User: A phenylalanine sits one residue from the end of my target, a thioredoxin domain-containing protein from Hippea, or possibly one domain of it. How does a 69-residue minibinder meet that region?

Target: MKELDSKEEFESFIQNKKPSIVVFSTHDCATCKPVKDKIASRFKDIDAANIYLDDVRELAGELSIFNVPVVCIYLEGKELYRFIRVFSLDKIEEKINRIMEFI

Starting binder: NKKFSPEEQKKKLAQFIKEAKEVAKKAKPGKLLRELLSKYSEYENYFDEKTQDEALDFALRLWKAAKSQ

Backbone model:
């Protein structure tokens, strides 16, 4: 899984004309690594990346992300979905497949 | 809880649909999807999850239809 090291890398990564997944984490988040691993395993054909918000605190404030992990689906620079509780990989996949039907 | 009443959501969805159609008439071909998603973002906080899915589906259908022309 790609690691995004800056706000600029994040902003570039999400501009794709195909849906992409960003996992928001912090270095001290014990539950974030299993989420990253599960996303990478399930979505091998989808661009997916992680960003450590404790390295990019400005971005956390701009996105209003105060607890991690958070998983978001992006298209054309826009956040289309945000998952902040009970992570259902099936639900995430459902949303991606639905978007893919139109593009 | 930021959800609006069902009646308010229906009104906002109709308003979104009207404005999305205007975006489709005016947008440059290469910018249409981005502009439709930007319009969707203006409205998404009025909607519960079901209505968000409906609004986003409409935007994507409109883009797909314009793209095939």
């Amino acid at each position: 899984m790609k690691e995004l090291d800056s706000k600029e890398e994040f902003e570039s990564f999400i501009q794709n004309k195909k849906p992409s997944i960003v996992v928001f984490s912090t270095h001290d988040c014990a539950t974030c690594k299993p989420v990253k691993d599960k996303i990478a395993s399930r979505f091998k054909d989808i661009d997916a990346a992680n960003i450590y918000l404790d390295d990019v605190r400005e971005l956390a404030g701009e996105l209003s992300i105060f607890n991690v992990p958070v998983v978001c689906i992006y298209l054309e620079g826009k956040e289309l979905y945000r998952f902040i509780r009970v992570f259902s990989l099936d639900k995430i996949e459902e949303k991606i497949n639905r978007i893919m039907e139109f593009i | 809880n930021k959800k609006f009443s069902p009646e308010e959501q229906k009104k906002k969805l109709a308003q979104f649909i009207k404005e999305a159609k205007e975006v489709a008439k005016k947008a440059k071909p290469g910018k249409l999807l981005r502009e439709l998603l930007s319009k969707y973002s203006e409205y998404e906080n009025y909607f519960d999850e079901k209505t968000q899915d409906e609004a986003l589906d409409f935007a994507l259908r409109l883009w797909k239809a314009a793209k095939s022309q």

Reply: Every structure and binding outcome here is computed, not measured. The binder's third helix lies against the target's Phe102, Ile99 and Ile103, and reaches Leu80, Tyr81 and the basic Lys91, Lys95 and Arg98. Its second helix meets the target's Gln15, Leu75, Glu76 and Lys78. Each variant is made from the best design so far, the incumbent, and compared with it.

User: Does K64I strengthen how the binder holds onto the target?

Reply: No, predicted binding gets much weaker. The binder's Lys64, on helix three, rests against the target's Phe102 and hydrogen-bonds to the backbone of Glu101. Isoleucine is shorter and has no side-chain donor, which may explain why no reliable complex emerges.

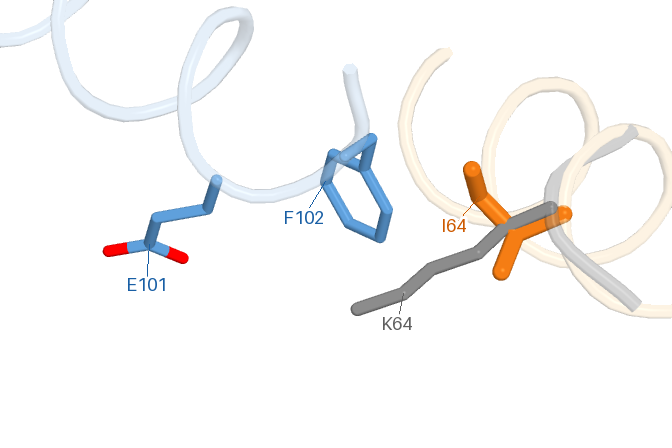
K64I beside the target's Glu101 and Phe102, with the old side chain gray, the new one orange and target residues blue. Here and below, any dashes link polar atoms that lie close in one sampled model; only those that persist from model to model count as bonds in the text.

User: Will E49Y let the binder engage the target more strongly?

Reply: No, far less strongly in the prediction, which finds no convincing placement. Glu49 on the binder's third helix forms salt bridges with the target's Lys91 and Lys95. A neutral ring probably cannot replace that charge pairing.

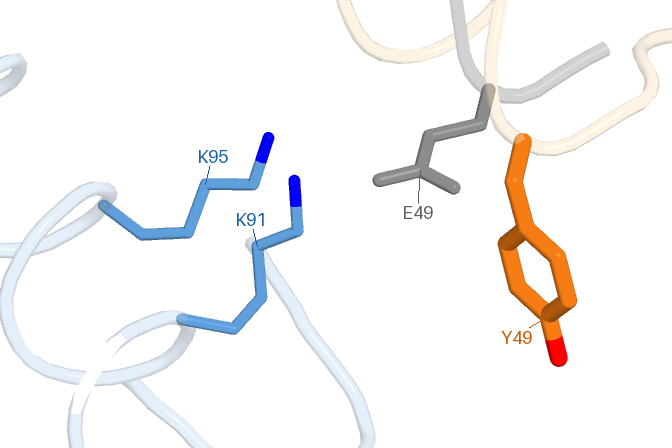
E49Y with the target's Lys91 and Lys95.

User: Is the L60D variant a stronger binder?

Reply: No, it's predicted to be much weaker, with no dependable binding mode. The binder's Leu60, midway along helix three, nestles against the target's Ile99 and Phe102. Aspartate would put a charge on that greasy patch, likely at a high cost in lost hydration.

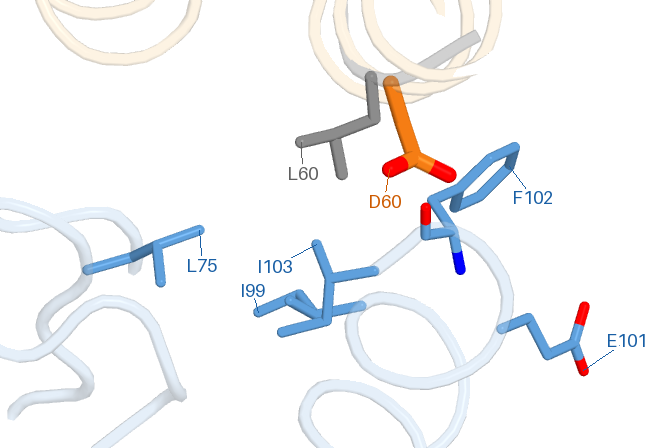
L60D laid onto the incumbent's pose, with the target's Leu75, Ile99, Glu101, Phe102 and Ile103.

User: Does S41Q+K64W tighten the hold?

Reply: No, computed binding falls sharply, and the arrangement becomes uncertain. The binder's Ser41, on helix two, only grazes the target's Lys78. Tryptophan removes the flexible amine with which Lys64 reaches Glu101, a plausible cause, though the two changes can't be separated.

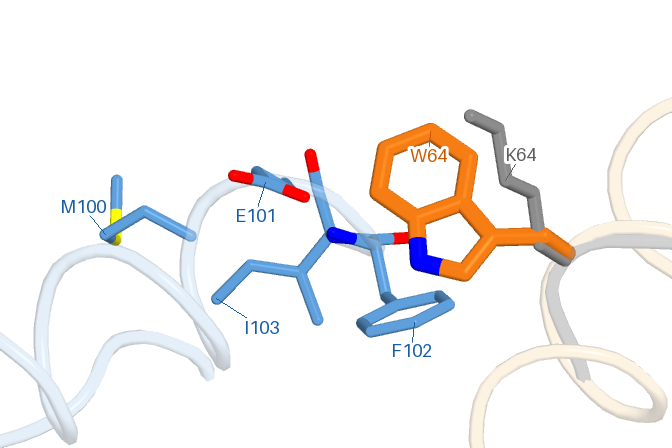
K64W laid onto the incumbent's pose, with the target's Met100, Glu101, Phe102 and Ile103.

User: Will S38G+D57P make the binder engage more strongly?

Reply: No, it's expected to engage far less strongly, and no trustworthy complex forms. The binder's Ser38 just brushes the target's Lys78, while Asp57 pairs with Arg98 and touches Phe102. Proline removes that charge, and both glycine and proline tend to destabilize helices, so the fold may suffer too.

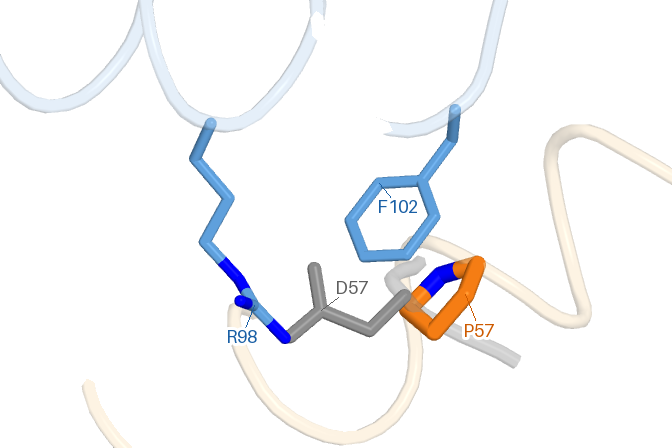
D57P with the target's Arg98 and Phe102.

User: Is R34Q+L37E a stronger binder?

Reply: No, much weaker by prediction, without a credible placement. On helix two, the binder's Arg34 hydrogen-bonds to the target's Gln15 and holds Glu76 by both backbone and charge. Leu37 lies against Leu75, Glu76 and Lys78. The variant drops a salt bridge and brings an acid near Glu76, and either could hurt.

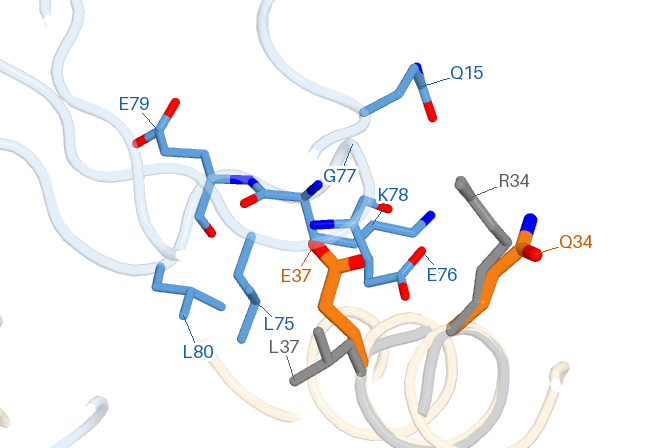
R34Q+L37E laid onto the incumbent's pose, with the target's Gln15 and Leu75 through Leu80.

User: Does E44Q+L56E strengthen binding?

Reply: No, modelled binding gets weaker. The binder's Leu56, on helix three, covers the target's Leu80 and Tyr81. Glutamate leaves Leu80, hydrogen-bonds to Tyr81 and pairs with Lys95 and Arg98. On helix two, position 44 goes from skimming Glu79 to bonding with Arg82's backbone. The binder shifts, losing its Leu33 contacts and Arg34's bond to Gln15. The new contacts apparently don't repay those losses.

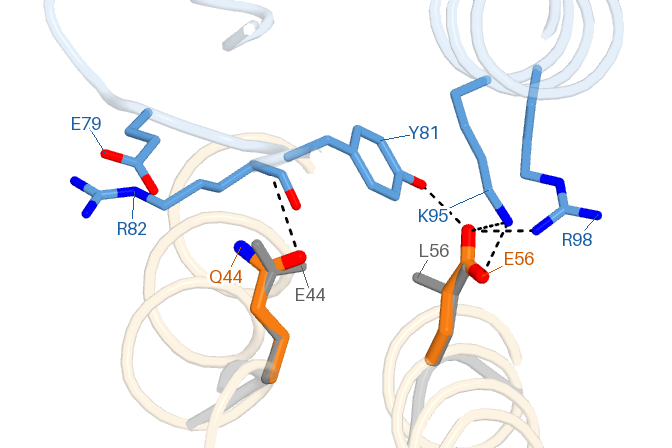
E44Q+L56E with the old binder laid onto the new pose, showing the target's Glu79, Tyr81, Arg82, Lys95 and Arg98.

User: Will W63Y let the binder engage more strongly?

Reply: Yes, far more strongly in the prediction, and it becomes the incumbent. Either ring, near the end of helix three, rests on the target's last residue, Ile103. The binder's Lys67 gains a hydrogen bond to Ile103's backbone, while Glu49 loses its bridge to Lys91. The smaller ring may fit the chain end better, but these contacts don't explain so large a gain.

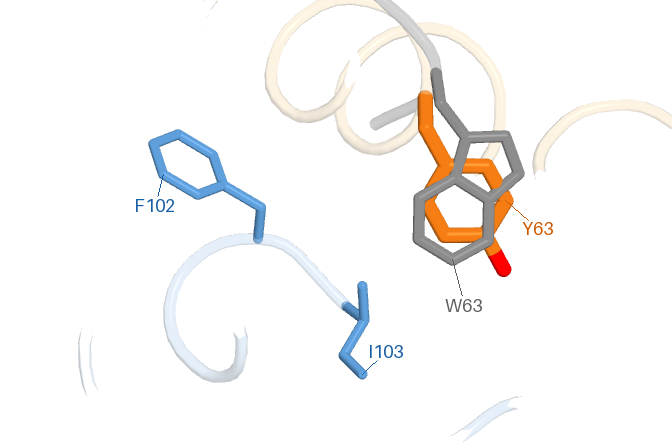
W63Y with the target's Phe102 and Ile103.

User: Is L37F+E44F a stronger binder?

Reply: No, it's computed to be far weaker than the W63Y incumbent. The binder's Phe37 trades the target's Glu76 for Leu80, Phe44 spreads over Leu80, Tyr81 and Arg82, and Tyr40 also reaches Leu80. However, Leu33 leaves Leu75 and Lys64 loses its bond to Glu101. The added bulk may unseat the helices.

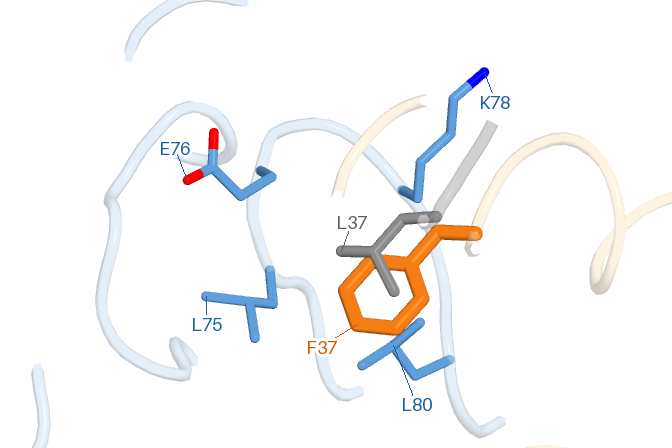
L37F with the target's Leu75, Glu76, Lys78 and Leu80.

User: Does L37D+L60A strengthen the hold?

Reply: No, predicted binding gets much weaker. The binder docks differently: Asp37 leaves the target's Leu75 region to bond with Tyr81 and pair with Lys95 and Arg98. Ala60 keeps Phe102 but loses Ile99. Giving up both leucines probably removes the packing that sets the original orientation.

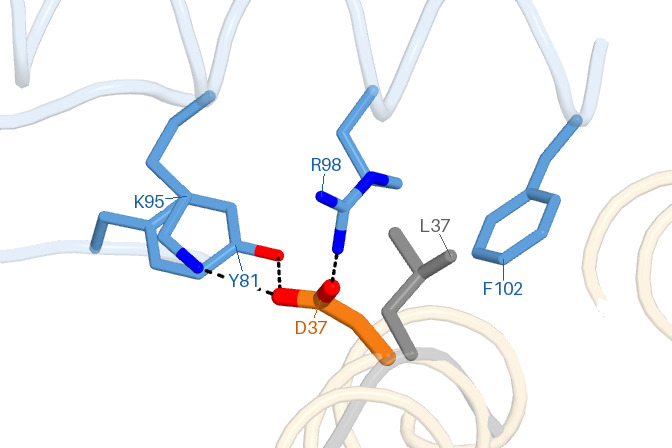
L37D with the old binder laid onto the new pose, showing the target's Tyr81, Lys95, Arg98 and Phe102.

User: Will L37Y let it engage more strongly?

Reply: No, far less strongly as modelled, with no settled arrangement. Here the binder's Leu37 changes alone. Its spot among the target's Leu75, Glu76 and Lys78 seems to suit a medium-sized nonpolar side chain, since variants with rings or acids there all fare badly.

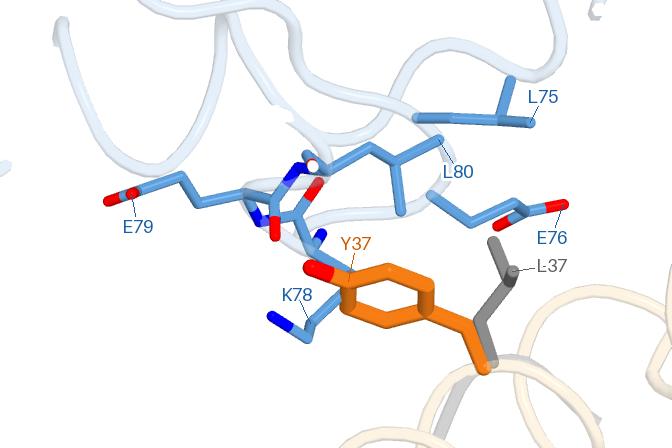
L37Y laid onto the incumbent's pose, with the target's Leu75, Glu76, Lys78, Glu79 and Leu80.

User: Is the K67I variant a stronger binder?

Reply: No, it's predicted to bind about as well, so the incumbent stays. At the tip of helix three, isoleucine loses Lys67's hydrogen bond to the target's Ile103 and makes no lasting contact. That bond therefore seems dispensable, and an unlikely source of the W63Y gain.

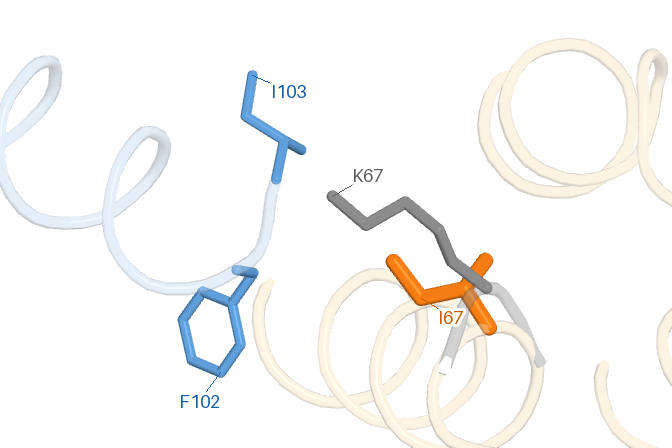
K67I with the target's Phe102 and Ile103.

User: Does R61A+K67Y strengthen binding?

Reply: No, computed binding gets weaker. The binder's Arg61, on helix three, touches the target's Phe102 but sits near the like-charged Arg98. Alanine removes that repulsion and still touches Phe102, while Tyr67 loses the Ile103 bond. Salt bridges appear from the binder's Glu49 to Lys91 and Asp53 to Arg98. Arginine's longer chain may pack usefully, but the contacts leave the decline largely unexplained.

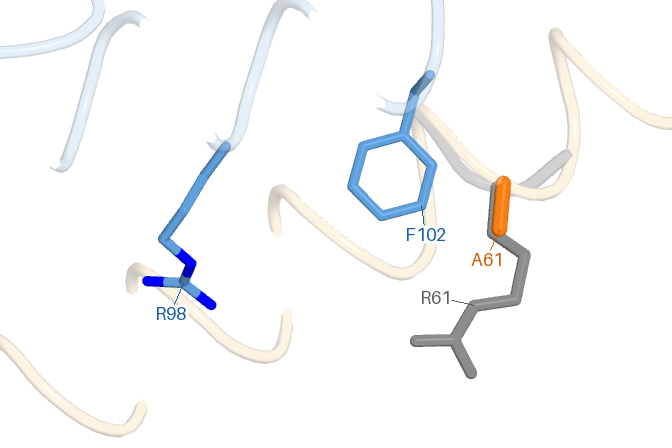
R61A with the target's Arg98 and Phe102.

User: Will S41Y make the binder engage more strongly?

Reply: No, far less strongly in the prediction. Serine only grazes the target's Lys78, and tyrosine adds just a glancing touch on Glu79. Meanwhile the binder's Leu37, a helical turn away, loses Lys78. The ring may crowd this edge without gaining useful packing.

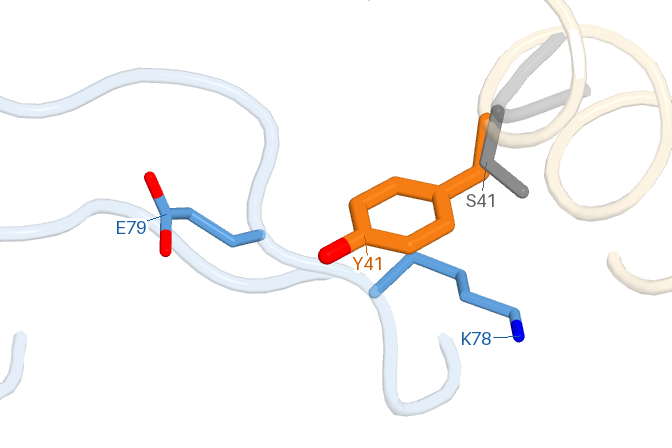
S41Y with the target's Lys78 and Glu79.

User: Is R61Q+K64V a stronger binder?

Reply: No, it's expected to be much weaker. Both new side chains still touch the target's Phe102, and the repulsion with Arg98 goes, but the binder's hydrogen bonds from Lys64 to Glu101 and Lys67 to Ile103 disappear. The result fits the other replacements of Lys64, although Gln61 may contribute.

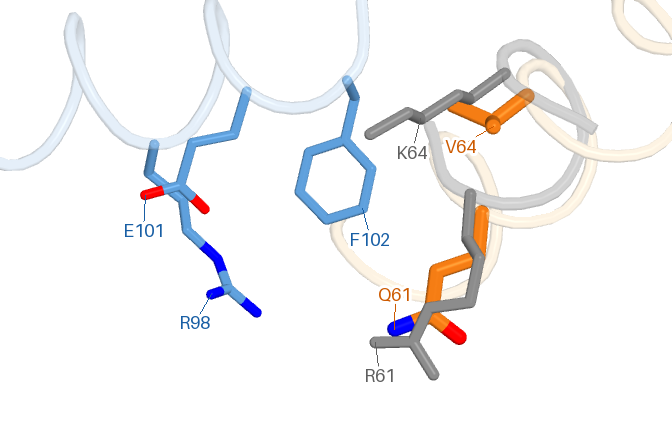
R61Q+K64V with the target's Arg98, Glu101 and Phe102.

User: Does E44T+L56I strengthen the hold?

Reply: Yes, it strengthens predicted binding and becomes the incumbent. The binder's Thr44 skims the target's Glu79 as glutamate does, and Ile56 keeps Leu80 and Tyr81. Nearby, Leu37 moves from Glu76 to Leu80, and Tyr40 settles against Leu80 and hydrogen-bonds to its backbone. Closer seating on this strand may help, though L37F+E44F gains similar contacts and fares badly. Neither change can take the credit alone.

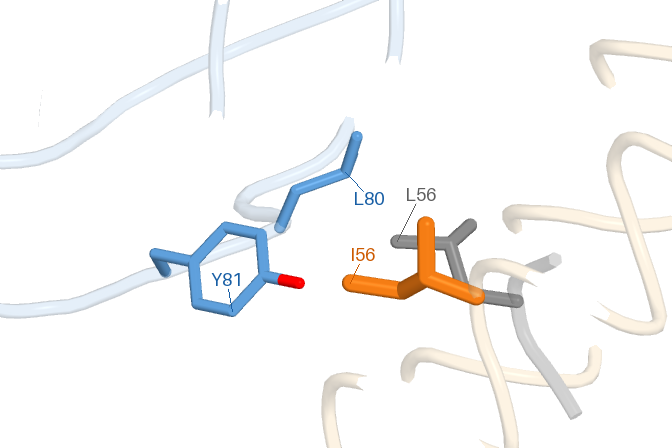
L56I with the target's Leu80 and Tyr81.

User: Which design comes out best, and what does this target want?

Reply: The best carries E44T+L56I+W63Y. It is predicted to bind far better than the start, with a confidently modelled interface.

Final binder: NKKFSPEEQKKKLAQFIKEAKEVAKKAKPGKLLRELLSKYSEYTNYFDEKTQDEAIDFALRLYKAAKSQ

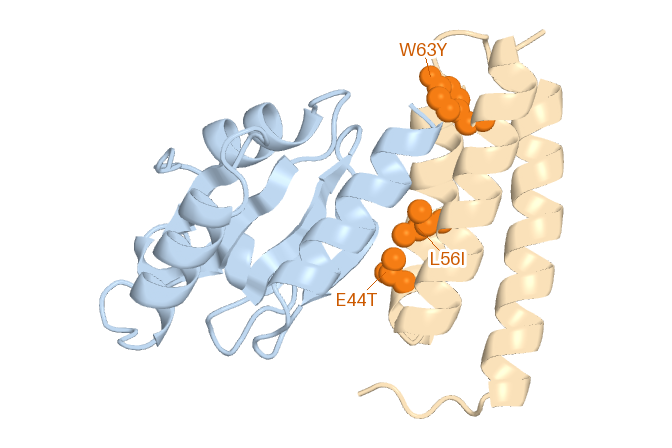
The final complex, with the target pale blue, the binder pale orange and side chains that differ from the start as orange spheres.

The predictions favor medium-sized nonpolar binder residues at the core: Leu37 against the target's Leu75 and Leu80, Ile56, paired with Thr44, against Leu80 and Tyr81, and Leu60 against Ile99 and Phe102. Beside Ile103, they prefer tyrosine to tryptophan at position 63.

Around that core, they favor keeping the binder's acidic Glu49, Asp53 and Asp57 facing the target's Lys91, Lys95 and Arg98, and Arg34 facing Glu76. Lysine remains the choice at 64, although the final model shows only its packing on Phe102, so its hydrogen bond may not be the whole reason. Position 67 tolerates isoleucine.

They disfavor acids at 37, 56 or 60, rings at 37, 41 or 49, and helix-breaking residues, though several of these appear only in paired changes. Extra salt bridges do not appear to compensate for lost core packing.